Sequence replacements in a minibinder against a Pseudonocardiaceae antibiotic biosynthesis monooxygenase

Target, antibiotic biosynthesis monooxygenase: MVATGGLAGWATVRRPRTTAWKAAAVLLIARFTVTEPEPFTTRAHRALELLLAQRGCLRGLLVRSTESAETWVLTVEFASVSAYRKSMSPFEVREHVIPFLAEADAAETAAYEIVLEADPATVRRHTSLLAADAATVRLGEAGGPAEPR

Starting binder: MKYYVYPYGYYPNQTPYVDPSPAKLTEEEILKLIDADEEEAKKIREEIAKKRGLELVSVKIKYIAGYRVIVTTFYPEIDGKGVYFNVYLLVEQ

The two are predicted to dock like this:
Amino acid sequence: MVATGGLAGWATVRRPRTTAWKAAAVLLIARFTVTEPEPFTTRAHRALELLLAQRGCLRGLLVRSTESAETWVLTVEFASVSAYRKSMSPFEVREHVIPFLAEADAAETAAYEIVLEADPATVRRHTSLLAADAATVRLGEAGGPAEPR
Amino acid sequence: MKYYVYPYGYYPNQTPYVDPSPAKLTEEEILKLIDADEEEAKKIREEIAKKRGLELVSVKIKYIAGYRVIVTTFYPEIDGKGVYFNVYLLVEQ
Repeated sequence: MVATGGLAGWATVRRPRTTAWKAAAVLLIARFTVTEPEPFTTRAHRALELLLAQRGCLRGLLVRSTESAETWVLTVEFASVSAYRKSMSPFEVREHVIPFLAEADAAETAAYEIVLEADPATVRRHTSLLAADAATVRLGEAGGPAEPR
Repeated sequence: MKYYVYPYGYYPNQTPYVDPSPAKLTEEEILKLIDADEEEAKKIREEIAKKRGLELVSVKIKYIAGYRVIVTTFYPEIDGKGVYFNVYLLVEQ
């Protein structure tokens, strides 16, 4: 459904998953160099199943670069930082998923707060300032979301 | 301080699980590694590898989901085949 008359000022169109994004939402991204796709895909599928069984794990994608056949990326969406952390603590996830993620190309944590999301109908800005309510000093930000210069 | 150790062995180009006993860390070895930076962790793992006759390939430190993950890779020969052993020491931060 499209609200044409009000598009210039139309508020956010609610989708089934927008509730999960109204607080700080987290995107886990892990990039891999893959030389053996079948065993890799089997392992990645197991990791996704284990993560998607967790209450705050919302969606996952395993993708392959259109530019480099050996470059693959796993993305996983979580409802919050807390959901991300809690999803990684069960025994089966620690045993099968953490080692899998540790083999990704990046040496650092691959989890990110979603700051801005959009589709053709809507644009949403997530505030990374949960800390205005939880830990104001944590980010050092000067109040609101980043503004255009 | 909580930690977990997950050894995982596989042949090149396959992913079968193999007995991780050659790479098993003692509690004393783990305690030395918990606070080590990447260079010190490499030295500690080199000493362990030499004592046990293992070939050390790499040591890397990664941070995932509130764990400091020390990844140690060995490449012993088992039953006439080279085997990668990855040992993942997860330390809660």

All structures and binding effects described here are inferred by computation, not measured.

Round 1. The binder receives p.Tyr4Arg and p.Val71Ile. Tyr4, on strand 1, rests against target Arg94, while Val71, on strand 3, grazes target Ala102. Per the model, the pair probably lowers affinity sharply, and the starting design remains the incumbent. The variant has no reliable placement. Putting a positive charge beside target Arg94 is a plausible cause, although neither replacement is tested alone.

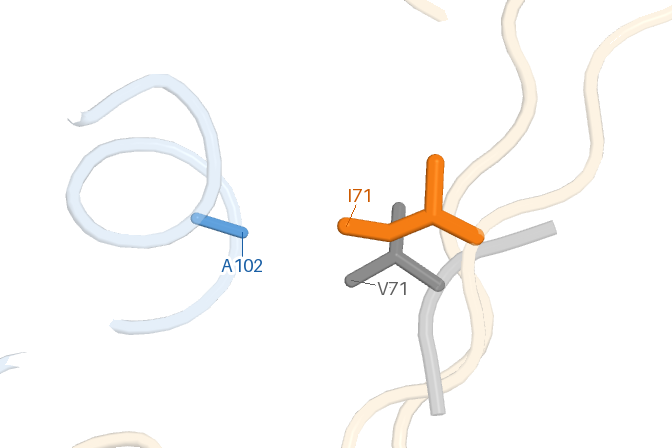
The p.Val71Ile site near target Ala102, with the old side chain gray, the new one orange and target residues blue. Dashes in these pictures mark polar contacts in a single prediction; the text counts only contacts that most of the models share.

Round 2. Replacements p.Tyr8Lys (strand 1) and p.Gln14Gly (a loop) alter residues without persistent target contacts. The predicted outcome is a gain, and both are carried forward. Lys8 hydrogen-bonds to the backbone of target Glu95 and lies against target Pro99, while Gly14 skims target Pro39. Lysine's long, amine-tipped chain may more than compensate for a lost backbone bond between binder Tyr63 and target Thr109.

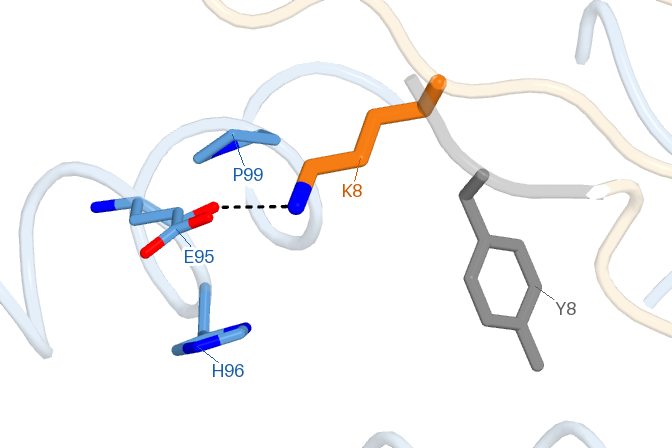
The p.Tyr8Lys site with target Glu95, His96 and Pro99.

Round 3. This round combines p.Asn13Arg and p.Lys62Tyr. Loop residue Asn13 brushes target Glu36 and Pro39; Lys62, on strand 2, hydrogen-bonds to the target backbone at Ala102 and Ala104. By the model's reckoning, the variant binds about as well as the incumbent, which stays. Arg13 only grazes target Glu36. Tyr62 keeps both bonds and meets target Ala106, suggesting that another hydrogen-bond donor can serve here.

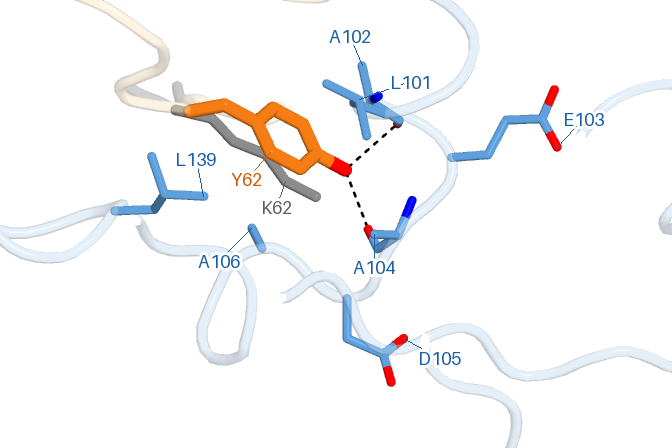
The p.Lys62Tyr site with target Ala102, Ala104 and Ala106.

Round 4. Replacement p.Tyr67Arg removes a strand 3 tyrosine that lies against target Met88, Arg94 and Ile98 and bonds to the backbone of that methionine. A large impairment of binding is predicted, and the incumbent stays. No dependable pose emerges. Arginine presumably cannot reproduce the ring's packing, and target Arg94 may repel it.

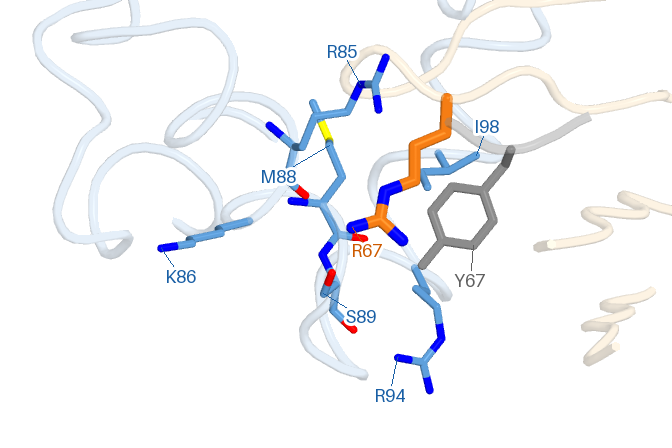
The p.Tyr67Arg variant laid onto the earlier pose, with target Met88, Arg94 and Ile98.

Round 5. Replacements p.Lys62Val and p.Tyr88Met change the lysine bonded to target Ala102 and Ala104, and a strand 4 tyrosine that covers target Pro99 and Ala102 and bonds to target Glu103. The model indicates that affinity probably falls, so neither is kept. Val62 scarcely reaches target Ala102, and Met88 keeps the Pro99 and Ala102 contacts but not the bond. The binder shifts and its Lys8 disengages, plausibly because two hydrogen-bond donors are gone.

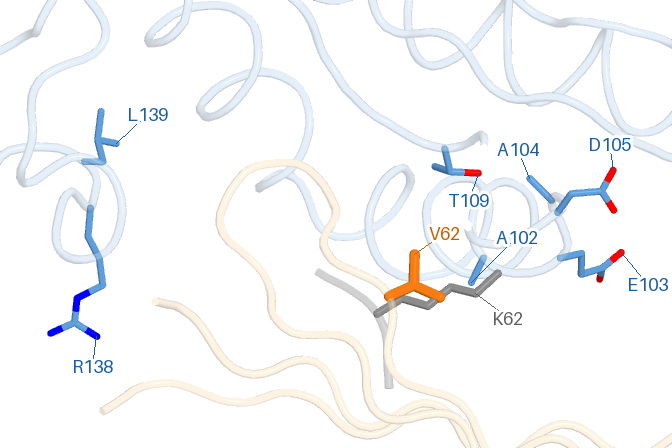
The p.Lys62Val site with target Ala102, Glu103 and Ala104.

Round 6. Here p.Lys62His changes the same backbone-bonding lysine, and p.Tyr63Trp its neighbour, which lightly touches target Thr109. Against the incumbent, the computed outcome is a wash, and neither is kept. His62 retains the bond to target Ala102, and Trp63 meets target Arg138. New packing may offset the lost bond to target Ala104.

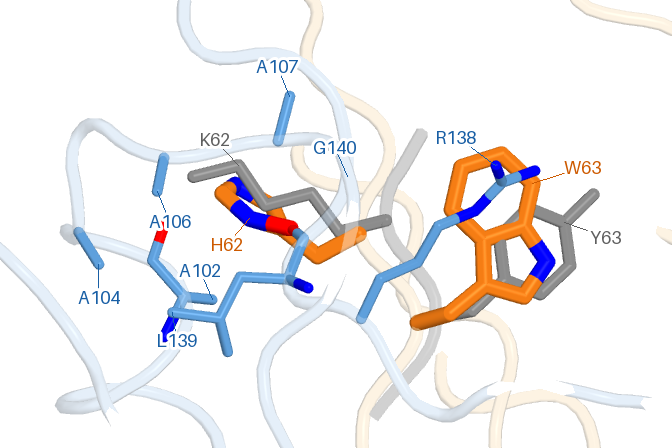
The p.Lys62His and p.Tyr63Trp sites with target Ala102, Ala104 and Arg138.

Round 7. The replacements are p.Tyr6Phe and p.Val57Ile. Tyr6, on strand 1, lies against target Arg94 and Glu95 and hydrogen-bonds to the former; Val57, on strand 2, has no lasting target contact. The model rates the variant a stronger binder, and it becomes the incumbent. Phe6 gives up the bond but adds target Phe91, while Ile57 stays off the interface. Aromatic packing may be worth more here than a hydroxyl.

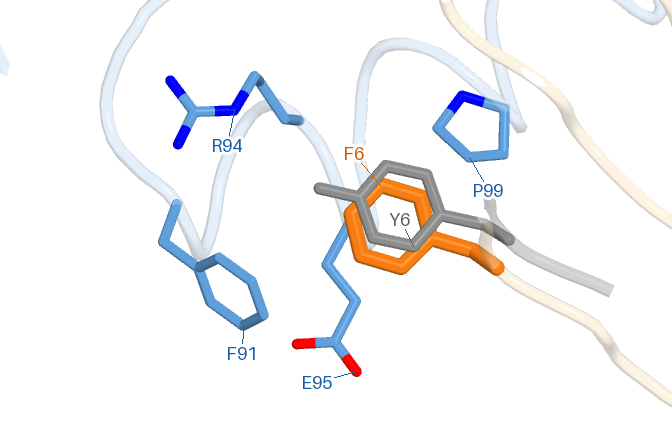
The p.Tyr6Phe site with target Phe91, Arg94 and Glu95.

Round 8. Strand 4 receives p.Tyr88Leu and p.Leu90Gln. Tyr88 touches target Pro99 and bonds to target Glu103, while Leu90 sits against target Arg94 and Ile98. The prediction is a severe impairment of binding, and both are dropped. Neither new residue holds a target contact. Leucine lacks tyrosine's reach and hydroxyl, and polar glutamine likely suits target Ile98 poorly.

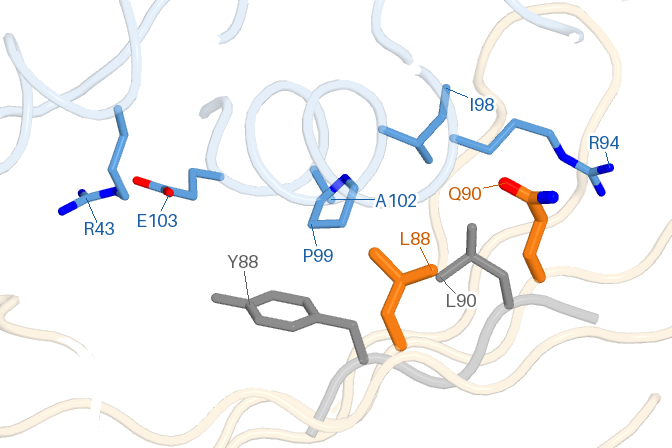
The p.Tyr88Leu and p.Leu90Gln sites with target Arg94, Ile98, Pro99 and Glu103.

Round 9. Replacement p.Ala65Gln alters a loop residue nestled against target Tyr84 and Met88, and p.Tyr67Glu the ring on target Arg94 and Ile98. Per the model, affinity probably drops steeply, and the incumbent stays. The variant cannot be placed with confidence. Since either charge at position 67 accompanies a loss, the missing ring is a likelier cause than charge sign, though Gln65 may also crowd its site.

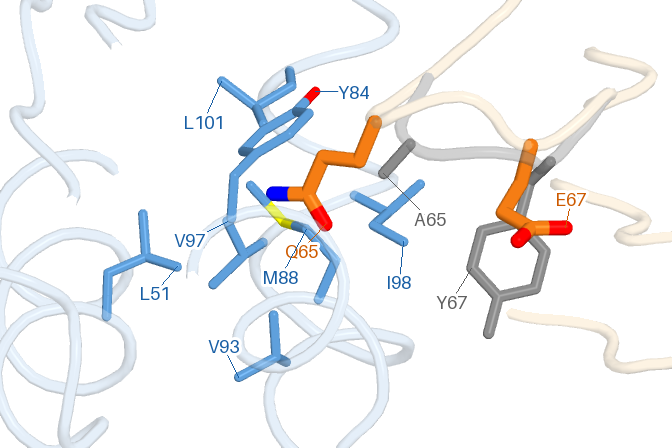
The p.Ala65Gln and p.Tyr67Glu variant laid onto the earlier pose, with target Tyr84, Met88 and Ile98.

Round 10. Replacement p.Phe6Tyr restores a hydroxyl to the ring on target Phe91, Arg94 and Glu95, while p.Gly66Ala changes a loop residue grazing target Arg85. Relative to the incumbent, the predicted outcome is a loss, and neither is kept. Ala66 still only grazes its partner. Tyr6 trades target Phe91 for a bond to target Arg94, supporting the interpretation of round 7.

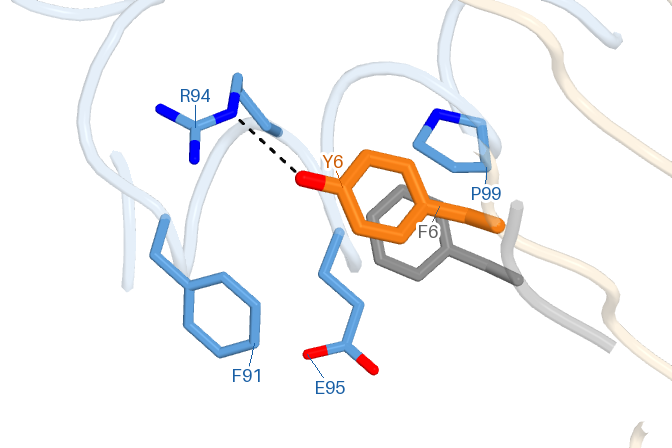
The p.Phe6Tyr site with target Phe91, Arg94 and Glu95.

Round 11. This round pairs p.Ala65Gly, at the contact with target Tyr84 and Met88, with p.Tyr67Arg, at the contact with target Arg94 and Ile98. By the model's reckoning, the variant is a far weaker binder, and it is set aside. The Gly65 backbone bonds to target Tyr84, and Arg67 bonds to target Ser89 but sits near the like-charged target Arg94. These bonds apparently cannot replace the lost packing.

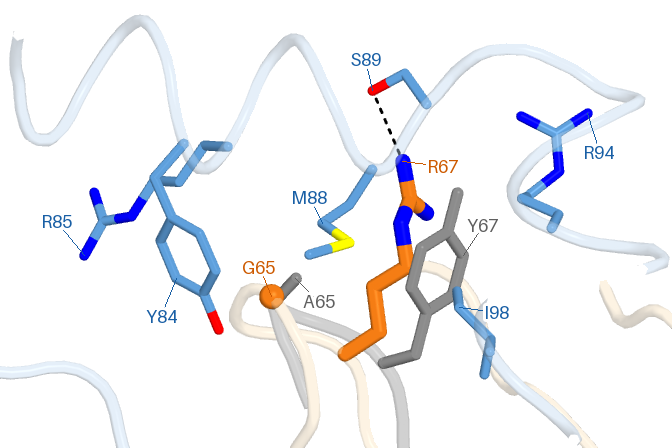
The p.Ala65Gly and p.Tyr67Arg sites with target Tyr84, Ser89 and Arg94.

Round 12. Replacement p.Pro76Lys changes a strand 3 residue with no stable target contact. An improvement in binding is predicted, and the variant becomes the incumbent. Lys76 makes no stable contact either, so the contacts do not explain the result. Removing proline, which lacks a backbone amide hydrogen, might steady the strand.

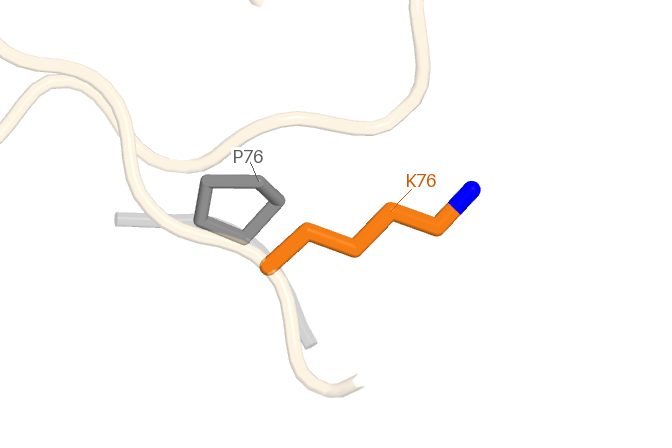
The p.Pro76Lys site, with no target residue close enough to draw.

Round 13. Strand 1 receives p.Phe6Tyr and p.Lys8Arg. Phe6 touches target Phe91, Arg94 and Glu95, while Lys8 engages target Pro99 and the Glu95 backbone. The model suggests that affinity probably falls greatly, and neither is kept. Arg8 retains the backbone bond and adds a salt bridge to target Glu95. However, packing on target Phe91 and Pro99 disappears, as do binder Tyr63's backbone bonds to target Ala107 and Thr109, likely outweighing that addition.

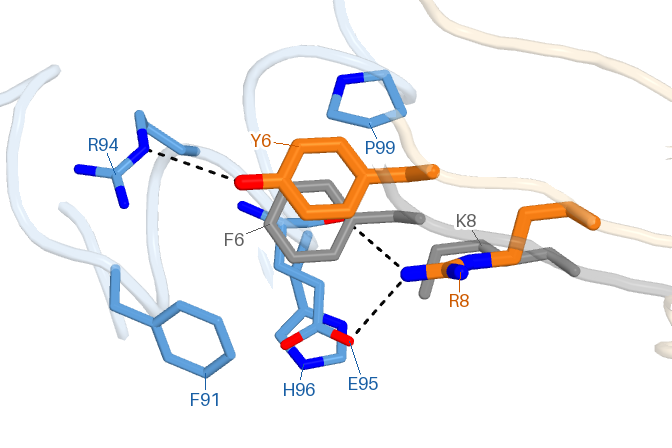
The p.Phe6Tyr and p.Lys8Arg sites with target Phe91, Glu95 and Pro99.

Round 14. The replacements are p.Lys62Arg and p.Tyr67His. Lys62 now bonds to the target backbone at Ala104 and Ala106, and Tyr67 rests on target Arg94 and Ile98. The computed binding outcome is about even, so the incumbent stays. Arg62 adds a backbone bond to target Ala102, while His67 bonds to target Arg94 and still covers target Ile98. Binder Tyr63 loses its backbone pairing, perhaps cancelling these additions. Histidine's ring may explain why it is tolerated.

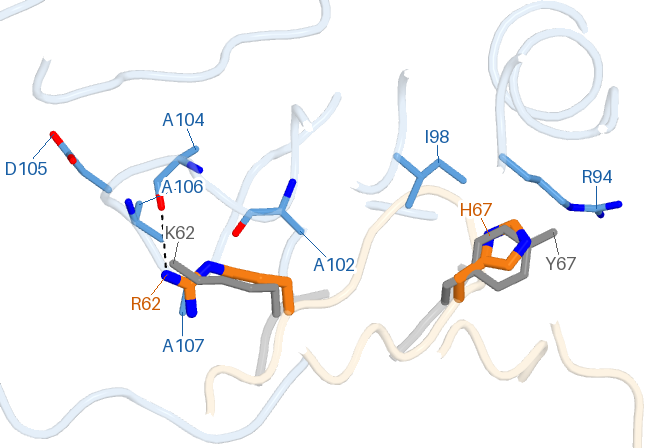
The p.Lys62Arg and p.Tyr67His sites with target Arg94, Ile98, Ala102 and Ala104.

Round 15. Replacement p.Asn13Phe alters a residue resting on target Glu36, and p.Leu90Gln one resting on target Arg94 and Ile98. The modelled effect on binding is a large impairment, and both are dropped. The binder shifts, with Phe13 only skimming target Glu36, Pro39 and Arg43. Gln90 keeps both partners and bonds to the target Arg94 backbone. As in round 8, polarity at position 90 is a possible but unisolated cause.

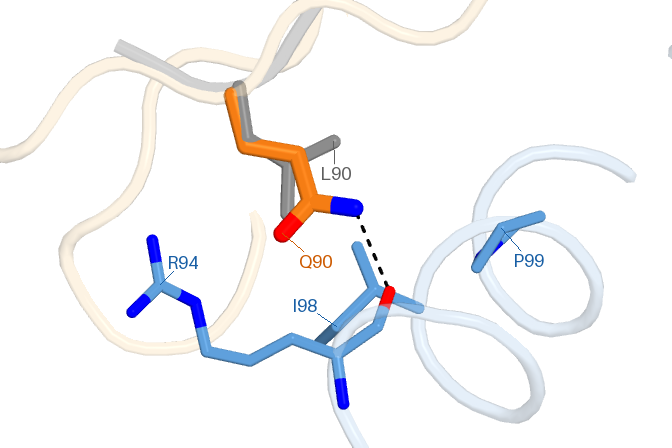
The p.Leu90Gln site with target Arg94, Ile98 and Pro99.

Round 16. Strand 1 receives p.Lys8Tyr and p.Tyr10Gln. Lys8 engages target Glu95 and Pro99, and Tyr10 leans on target Arg43. Per the model, the pair probably lowers affinity, and the incumbent stays. Tyr8 lies against target Arg43 instead, which Gln10 hardly reaches. Losing lysine's backbone bond is a likely cost, consistent with round 2.

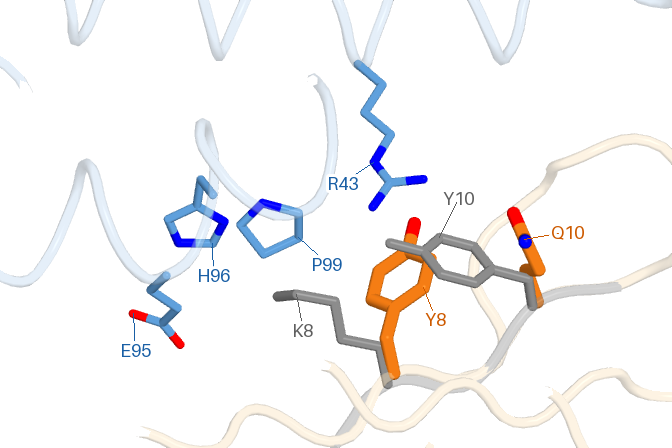
The p.Lys8Tyr and p.Tyr10Gln sites with target Arg43, Glu95 and Pro99.

The best design is that of round 12, carrying p.Tyr6Phe, p.Tyr8Lys, p.Gln14Gly, p.Val57Ile and p.Pro76Lys. It is predicted to bind far better than the starting design, with a confidently modelled interface.

Final binder: MKYYVFPKGYYPNGTPYVDPSPAKLTEEEILKLIDADEEEAKKIREEIAKKRGLELISVKIKYIAGYRVIVTTFYKEIDGKGVYFNVYLLVEQ

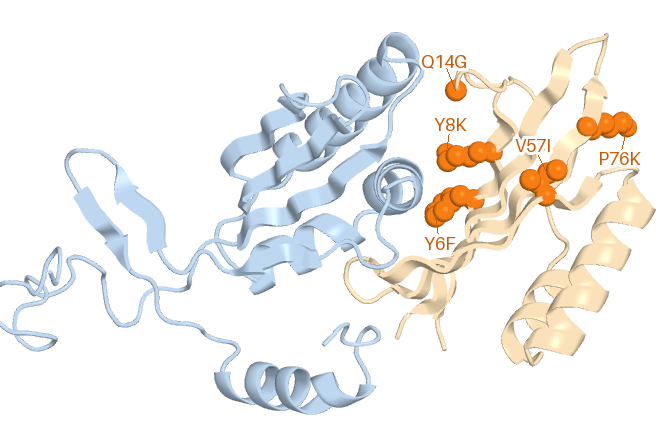
The final complex, with the target pale blue, the binder pale orange and side chains that differ from the start as orange spheres.

The predictions favor a binder that covers the target's helical Arg94 and Ile98 with rings and nonpolar side chains: tyrosine at binder position 4, tyrosine or perhaps histidine at 67, and leucine at 90. Around these, they favor binder Phe6 against target Phe91, binder Lys8 at target Glu95 and Pro99, binder Ala65 against target Tyr84 and Met88, and binder Tyr88 spanning target Pro99 and Glu103. Along the target loop from Ala104 to Thr109, they favor a hydrogen-bond donor at binder position 62 and backbone pairing through 63. Off the interface, lysine is preferred to proline at binder position 76.

They disfavor arginine or glutamate at binder position 67, glutamine at 90, a hydroxyl on the ring at 6, and generally giving up packing for an extra polar bond. Only p.Tyr67Arg and p.Pro76Lys are tested alone, so the other preferences are inferred from paired replacements.